Scientist: The target is Mini-ribonuclease 3 from Cyanophyceae, possibly just one domain of it, and the binder is a 64-residue minibinder.

The target sequence is: MTPQTHQTNYFDSEVEFFSVVGGLHNLPPLEQISPAGLAYIGDAVYELYVRLYYLLPQKNISDYHQLVVSEVRAENQAQQLEALLPNLTESELQIVKRGRNAATKRPRRLSAKIYQQATSLETLIGYLFLRDRDRLQSLLLSLQERQSSDNS

The starting binder is: QKKESFFDFDELKYFLYEKLKRKGKLSPKELKIIFAYILEQFPEDSEERKKFAKFAKFVLKKLQ

In silico complex, binder last:
Amino acid sequence: MTPQTHQTNYFDSEVEFFSVVGGLHNLPPLEQISPAGLAYIGDAVYELYVRLYYLLPQKNISDYHQLVVSEVRAENQAQQLEALLPNLTESELQIVKRGRNAATKRPRRLSAKIYQQATSLETLIGYLFLRDRDRLQSLLLSLQERQSSDNS
Amino acid sequence: QKKESFFDFDELKYFLYEKLKRKGKLSPKELKIIFAYILEQFPEDSEERKKFAKFAKFVLKKLQ
């Protein structure tokens, strides 16, 4: 028996992290994150996905930027949510509804419907990223396959 | 089956940090919940989980 205290190897960071956040075994309900908070995370996750999708084949910076911007703009996100609706589960539809109902500070240039739909897509993406990333990947792949079919 | 199926972990951390630097977008409570849910998606004792926990601790400390 070594006399030293049991030395945690290189790093026991999840234990240290959960001691800071109040418990490893008691995840707070995901509903404690506001729909706006979920949309904020979803915005980041979707942008990263789109950037990785268009990374290859190599193209000049301007073309790459335009592809990413056109994909992540609110008008496209609204169309993408509309395309997803028939395939969403009932729980996913409730998340979309929560995101739409929380989307109240609309930029003047966007219609209320487009803003609400775009925000709802981001809320759903944020929710699935935290709850069920395999489901998220399936949904995102279906959107990209649909766009590729339209372009070929 | 695979975390590879979605994101490179280092790129995810970069994007999260850039987004989270803006104070007031997520409360500290919401951020702790988000990080907890992300950690639970990694296999226990995986190197990726340990790296993310380090990142999460850094971000929470930085945003105080």

Where does the binder sit?

Colleague: On a mostly helical surface. The target offers nonpolar side chains such as Phe17, Ile33, Leu48 and Phe129, the ring of Tyr40, and charged groups including Asp43 and Glu47. Every structure and binding effect we discuss is a computational prediction, not a measurement.

Scientist: The first mutant changes the binder's lysine 23 to histidine and isoleucine 34 to leucine. Lys23, in a loop, has no lasting contact, while Ile34, in helix 2, rests against the target's Ile33, Ile41 and Leu130. Could the pair boost binding?

Colleague: No, it is predicted to reduce binding sharply. The mutant has no reliable placement on the target, and this result alone cannot tell us which mutation is responsible.

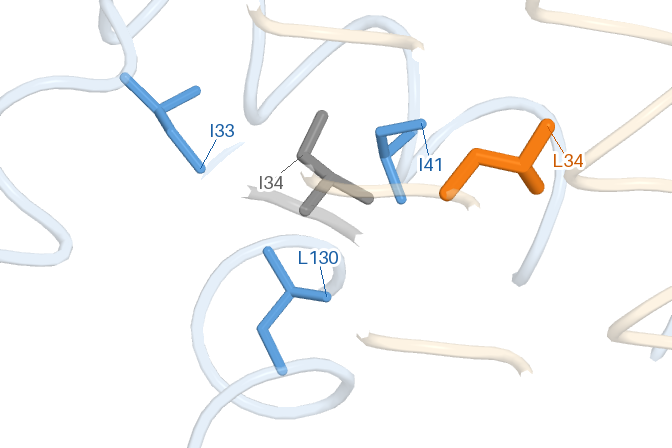
Isoleucine 34 to leucine, overlaid on the earlier pose, with the old side chain gray, the new one orange and the target's Ile33, Ile41 and Leu130 blue. The close-ups each come from a single predicted structure, whose polar contacts are dashed; the discussion ignores those that don't recur across predictions.

Scientist: The binder's Ile33, in helix 2, touches the target's Pro28, Gln32 and Ile33, and Lys54, in helix 3, touches the target's Phe11. Would ordering isoleucine 33 to histidine with lysine 54 to isoleucine give me a better binder?

Colleague: No, a worse one is expected, with no dependable pose. A polar histidine may suit that largely nonpolar patch poorly, but the two mutations are not separated.

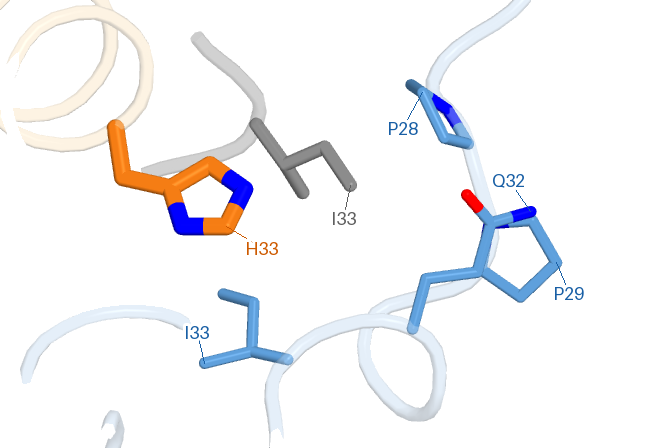
Isoleucine 33 to histidine, overlaid on the earlier pose beside the target's Pro28, Pro29, Gln32 and Ile33.

Scientist: Take isoleucine 34 to leucine alone, at the position facing the target's Ile33, Ile41 and Leu130. Does it reduce binding?

Colleague: Yes, predicted binding falls, and again the placement is uncertain. Leucine is the same size as isoleucine but branches farther from the backbone, so shape probably matters here.

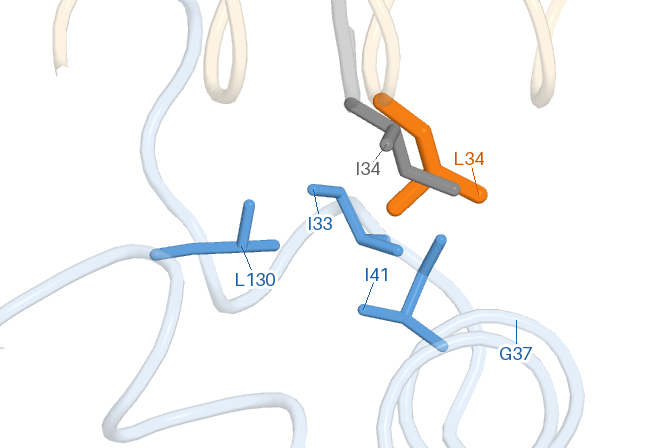
Isoleucine 34 to leucine among the target's Ile33, Gly37, Ile41 and Leu130.

Scientist: In binder helix 1, Phe15 lies against the target's Glu47, Leu48 and Arg51, and Arg22 grazes its Tyr40. Can a mutant with phenylalanine 15 to leucine and arginine 22 to lysine out-bind the starting design?

Colleague: Yes, by prediction it can, so both mutations carry forward. Leu15 keeps those partners and adds the target's Ala44, while Lys22 makes no persistent contact. The binder's Leu12 and Leu16 also gain contact with Ala44, though some contacts elsewhere go. The smaller leucine may let the helix settle closer, but neither mutation can take sole credit.

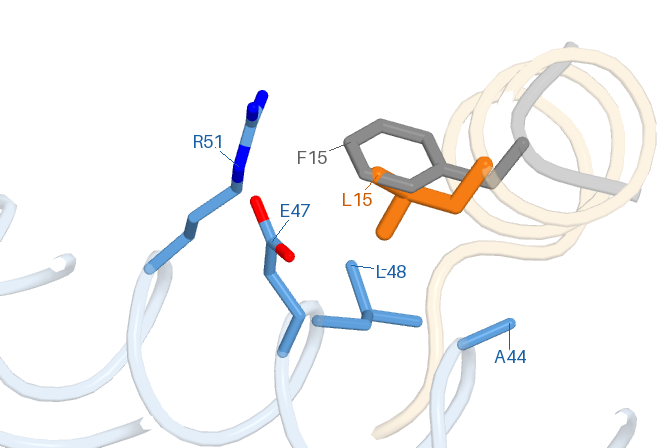
Phenylalanine 15 to leucine beside the target's Ala44, Glu47, Leu48 and Arg51.

Scientist: Leu12, in the same helix, now touches the target's Ala44, Val45, Leu48 and Phe129. What is your best estimate: does leucine 12 to isoleucine strengthen, weaken or preserve binding?

Colleague: It weakens it greatly, by this estimate. Ile12 keeps the other partners but loses Ala44, and the binder's Leu16 and Lys19 stop packing against the target's Ile41 and Glu47, respectively. Branching next to the backbone may disturb how the helix sits.

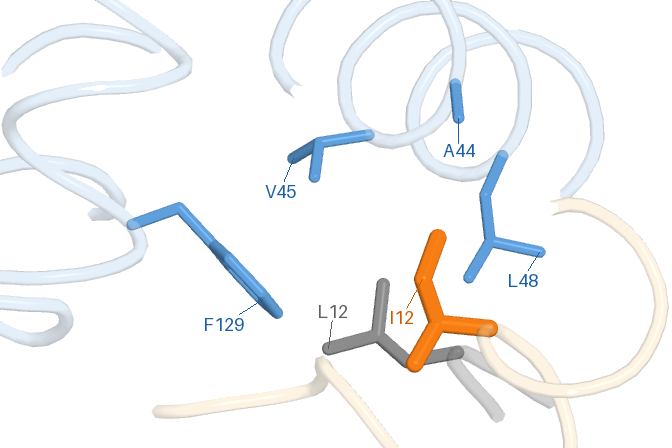
Leucine 12 to isoleucine among the target's Ala44, Val45, Leu48 and Phe129.

Scientist: With that same leucine and its neighbours, is binding tighter or looser after leucine 12 to phenylalanine?

Colleague: Looser, as modelled. Phe12 also reaches the target's Val45, Leu48 and Phe129 but misses Ala44. Both replacements are hydrophobic, which suggests that leucine's particular shape is what fits.

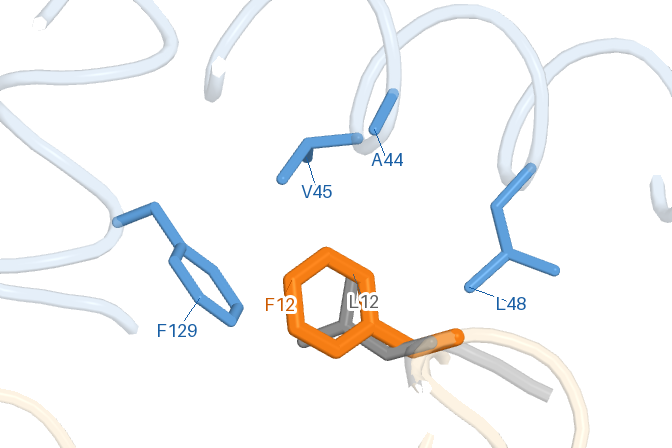
Leucine 12 to phenylalanine among the target's Ala44, Val45, Leu48 and Phe129.

Scientist: The binder's loop residue Asp8 brushes the target's Leu48, and Phe35, in helix 2, meets the target's Phe17. Could aspartate 8 to leucine with phenylalanine 35 to tryptophan boost binding?

Colleague: No, predicted binding stays about level, so neither is kept. Leu8 reaches the target's Leu52, while Trp35 leaves Phe17 and only skims Tyr40. Gains and losses, here and elsewhere, may cancel.

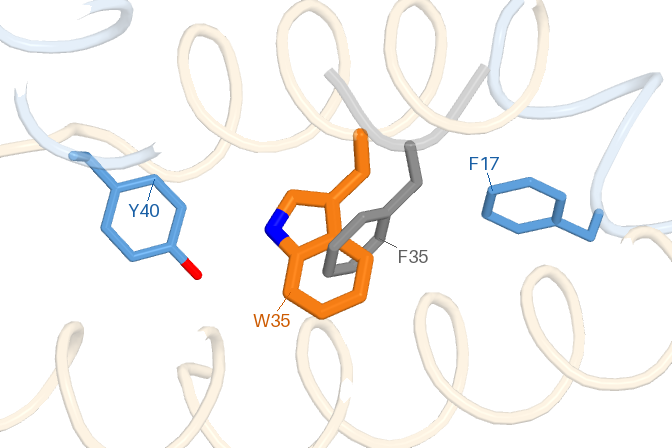
Phenylalanine 35 to tryptophan with the target's Phe17 and Tyr40.

Scientist: In the best design so far, the loop's Lys23 lies on the target's Tyr40 and forms a salt bridge with its Asp43. Would ordering lysine 23 to histidine give me a better binder than I have now?

Colleague: Yes, a better one is predicted, and this mutation carries forward. His23 stays on Tyr40 and hydrogen-bonds to Asp43, while the binder's Lys22 takes up a salt bridge with Asp43. The benefit may come from placing a ring against the tyrosine while a neighbour supplies the charge.

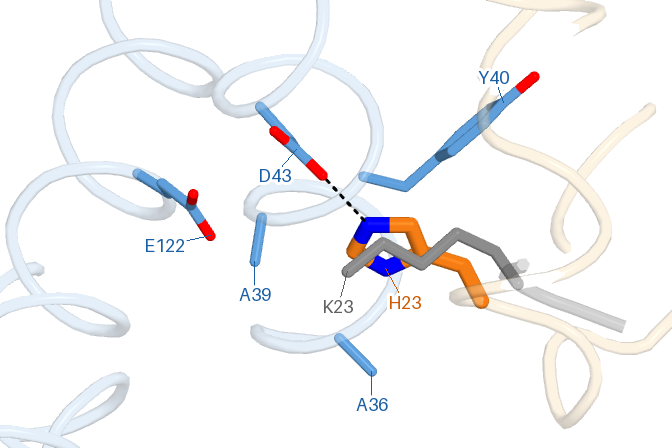
Lysine 23 to histidine near the target's Ala36, Ala39, Tyr40, Asp43 and Glu122.

Scientist: In binder helix 1, Phe9 touches the target's Phe129, and Leu12 sits among its Ala44, Val45, Leu48 and Phe129. Does phenylalanine 9 to leucine with leucine 12 to lysine reduce binding?

Colleague: Yes, computed binding drops steeply, and no trustworthy pose emerges. Burying lysine's charge in a nonpolar patch is a plausible cause, though losing the Phe9 ring could contribute.

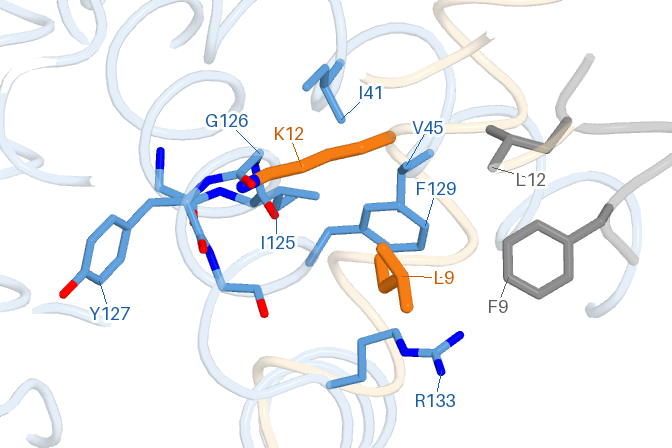
Leucine 12 to lysine and phenylalanine 9 to leucine, overlaid on the earlier pose near target residues including Ile41, Val45, Phe129 and Arg133.

Scientist: Glu30, in binder helix 2, hydrogen-bonds to the target's Ser34. Can the glutamate 30 to leucine mutant out-bind the best design so far?

Colleague: No, it is predicted to fall far short, and its position on the target is unresolved. Leucine's side chain cannot make that hydrogen bond, which may help locate the helix.

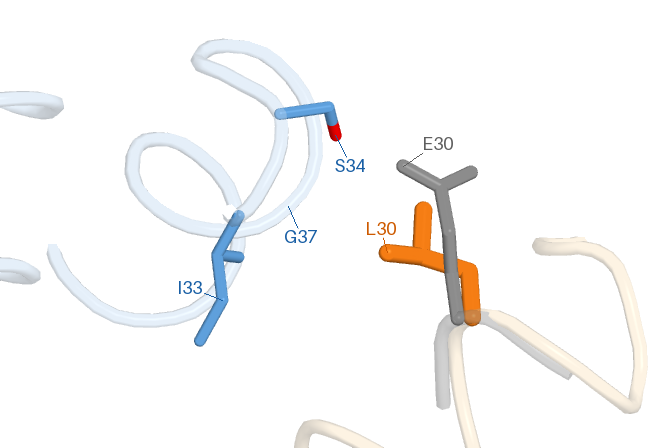
Glutamate 30 to leucine, overlaid on the earlier pose beside the target's Ile33, Ser34 and Gly37.

Scientist: Phe7, in the loop before binder helix 1, contacts the target's Phe129 and Leu136. Would you estimate that phenylalanine 7 to methionine strengthens, weakens or preserves binding?

Colleague: It weakens it severely, by this estimate, leaving no clear binding pose. A flexible methionine probably cannot replace the broad, rigid face of the ring.

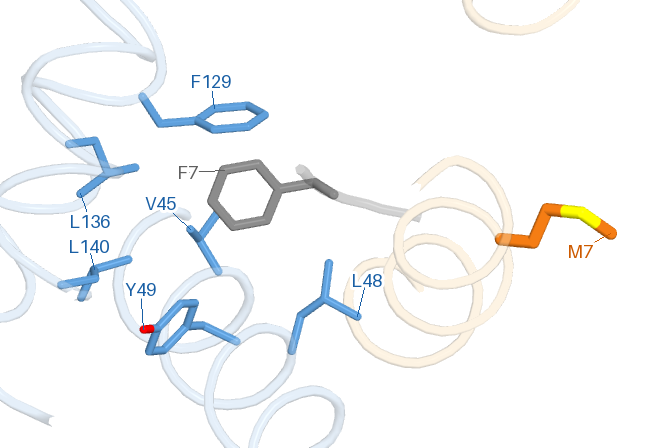
Phenylalanine 7 to methionine, overlaid on the earlier pose near target residues including Leu48, Tyr49, Phe129 and Leu136.

Scientist: The binder's loop residue Leu26 covers the target's Ala36, Gly37 and Tyr40. Tighter or looser after leucine 26 to phenylalanine?

Colleague: Neither, really, in the prediction, so the mutation is not kept. Phe26 touches the same residues, and its extra bulk seems to add little.

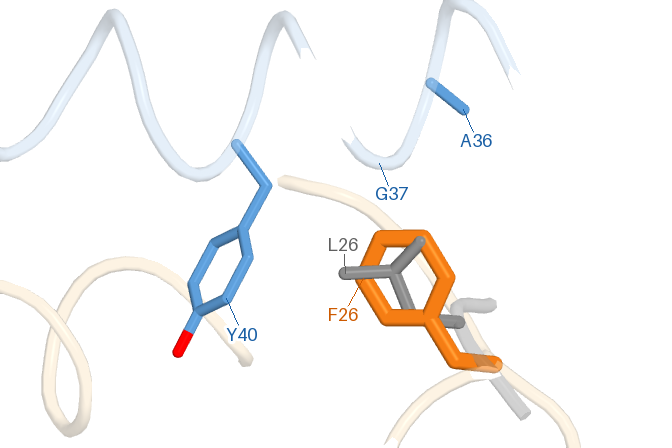
Leucine 26 to phenylalanine beside the target's Ala36, Gly37 and Tyr40.

Scientist: Leu20, in binder helix 1, leans on the target's Tyr40, and Lys50, in helix 3, makes a backbone hydrogen bond to the target's Tyr10. Could leucine 20 to phenylalanine with lysine 50 to arginine boost binding?

Colleague: No, it is expected to reduce it. Phe20 still meets Tyr40, while Arg50 rests against Tyr10 without the hydrogen bond. Either mutation could be responsible.

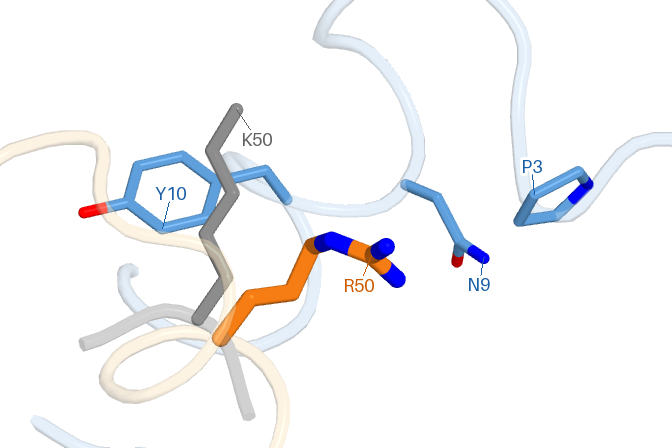
Lysine 50 to arginine near the target's Pro3, Asn9 and Tyr10.

Scientist: Ala36, in binder helix 2, touches the target's Phe17 and Leu27, and Lys54, in helix 3, now touches the target's Tyr10. Would ordering alanine 36 to valine with lysine 54 to arginine give me a better binder?

Colleague: No, a roughly equivalent one by prediction, so neither is adopted. Val36 keeps the same partners and Arg54 shifts to the target's Ser13, apparently with no net benefit.

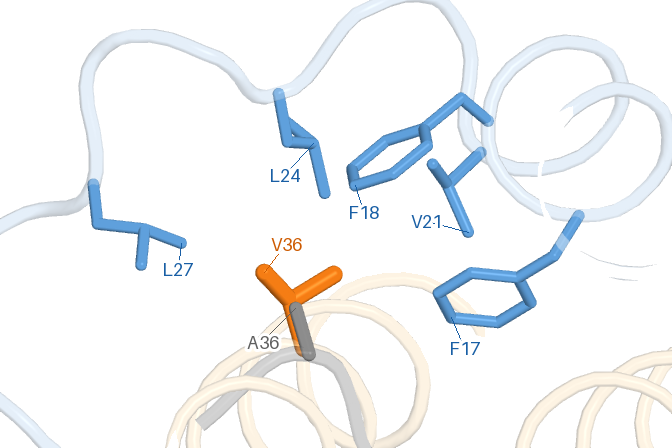
Alanine 36 to valine among the target's Phe17, Phe18, Val21, Leu24 and Leu27.

Scientist: Does leucine 20 to phenylalanine alone, at that contact with the target's Tyr40, reduce binding?

Colleague: Yes, modelled binding falls even without the mutation at position 50. Phe20 still touches Tyr40, and the binder even gains contacts with the target's Leu136 and Ser34 backbone, so the contacts do not explain the loss.

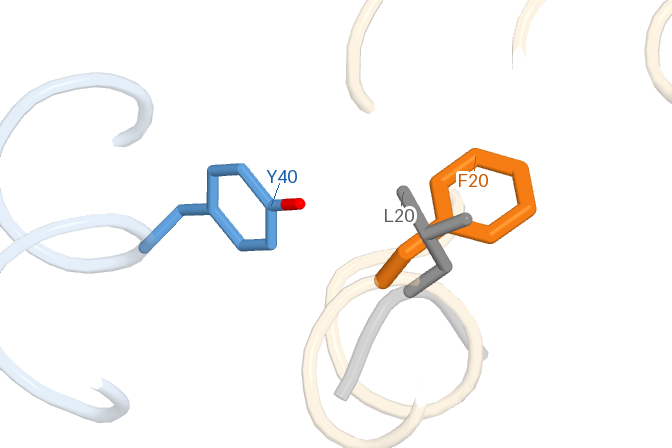
Leucine 20 to phenylalanine beside the target's Tyr40.

Scientist: In the binder's loop, Lys25 just reaches the target's Lys105, and Leu26 lies over its Ala36, Gly37 and Tyr40. Can a mutant with lysine 25 to aspartate and leucine 26 to valine out-bind the best design so far?

Colleague: Yes, it is predicted to, and both mutations are kept. Asp25 lightly touches the target's Ala36 and Lys105, and Val26 keeps Ala36 and Gly37 but leaves Tyr40. The binder's Glu30 and Gln41 gain hydrogen bonds to the target backbone at Ser34 and Phe129, respectively. A negative charge near Lys105 may help, as may a smaller side chain at 26, but their effects are not separated.

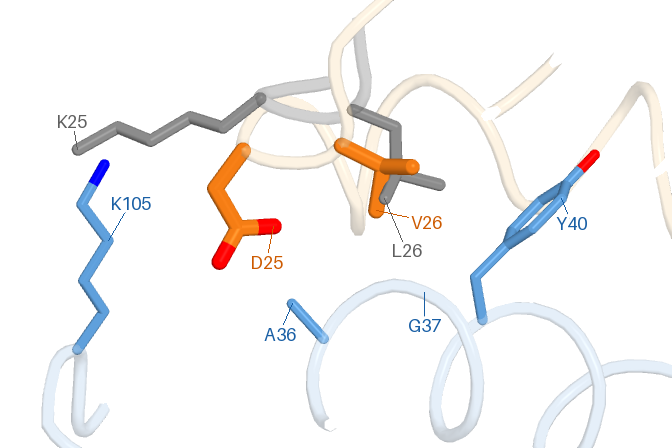
Leucine 26 to valine and lysine 25 to aspartate near the target's Ala36, Gly37, Tyr40 and Lys105.

Scientist: Which design is best overall?

Colleague: That one, which is predicted to bind far better than the start and has a confidently modelled interface. It combines phenylalanine 15 to leucine, arginine 22 to lysine, lysine 23 to histidine, lysine 25 to aspartate and leucine 26 to valine.

Its sequence is: QKKESFFDFDELKYLLYEKLKKHGDVSPKELKIIFAYILEQFPEDSEERKKFAKFAKFVLKKLQ

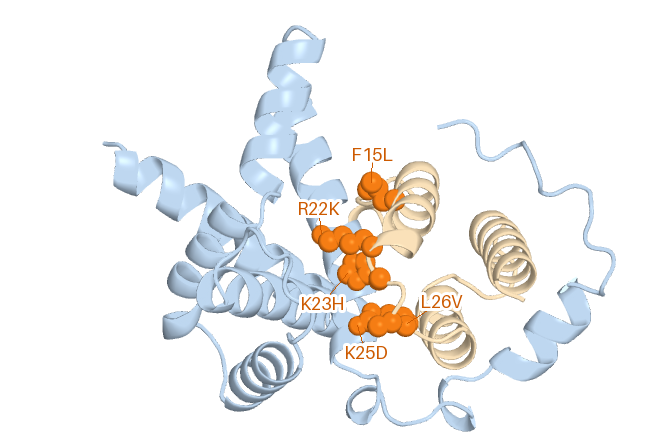
The whole final complex, with the target pale blue, the binder pale orange and the side chains that differ from the start as orange spheres.

Scientist: So what does this target want from a binder?

Colleague: The predictions favor closely fitted nonpolar side chains. Against the target's Leu48 and Phe129, that means an aromatic ring at binder position 7 and leucine at 12. Against its Ile33 and Ile41, it means isoleucine at 34. Leucine at 15 is favored together with lysine at 22.

Around the target's Tyr40 and Asp43, they favor a mix of packing and polar contacts: the binder's Leu20 and His23 on the tyrosine, with His23, Lys19 and Lys22 engaging the aspartate. They also favor glutamate at 30 to hydrogen-bond with the target's Ser34, and the pair Asp25 and Val26 in the binder's loop. The binder's Tyr37 and Gln41 add hydrogen bonds to the target backbone, though no mutant tests them.

The predictions argue against losing the ring at 7 or the hydrogen bond at 30 and, less certainly, against a charge at 12 or histidine at 33. Extra bulk brings no predicted gain at 26, or in the paired mutants at 35 and 36, and it costs binding at 12 and 20. Above all, they warn against treating leucine and isoleucine as interchangeable at 12 and 34.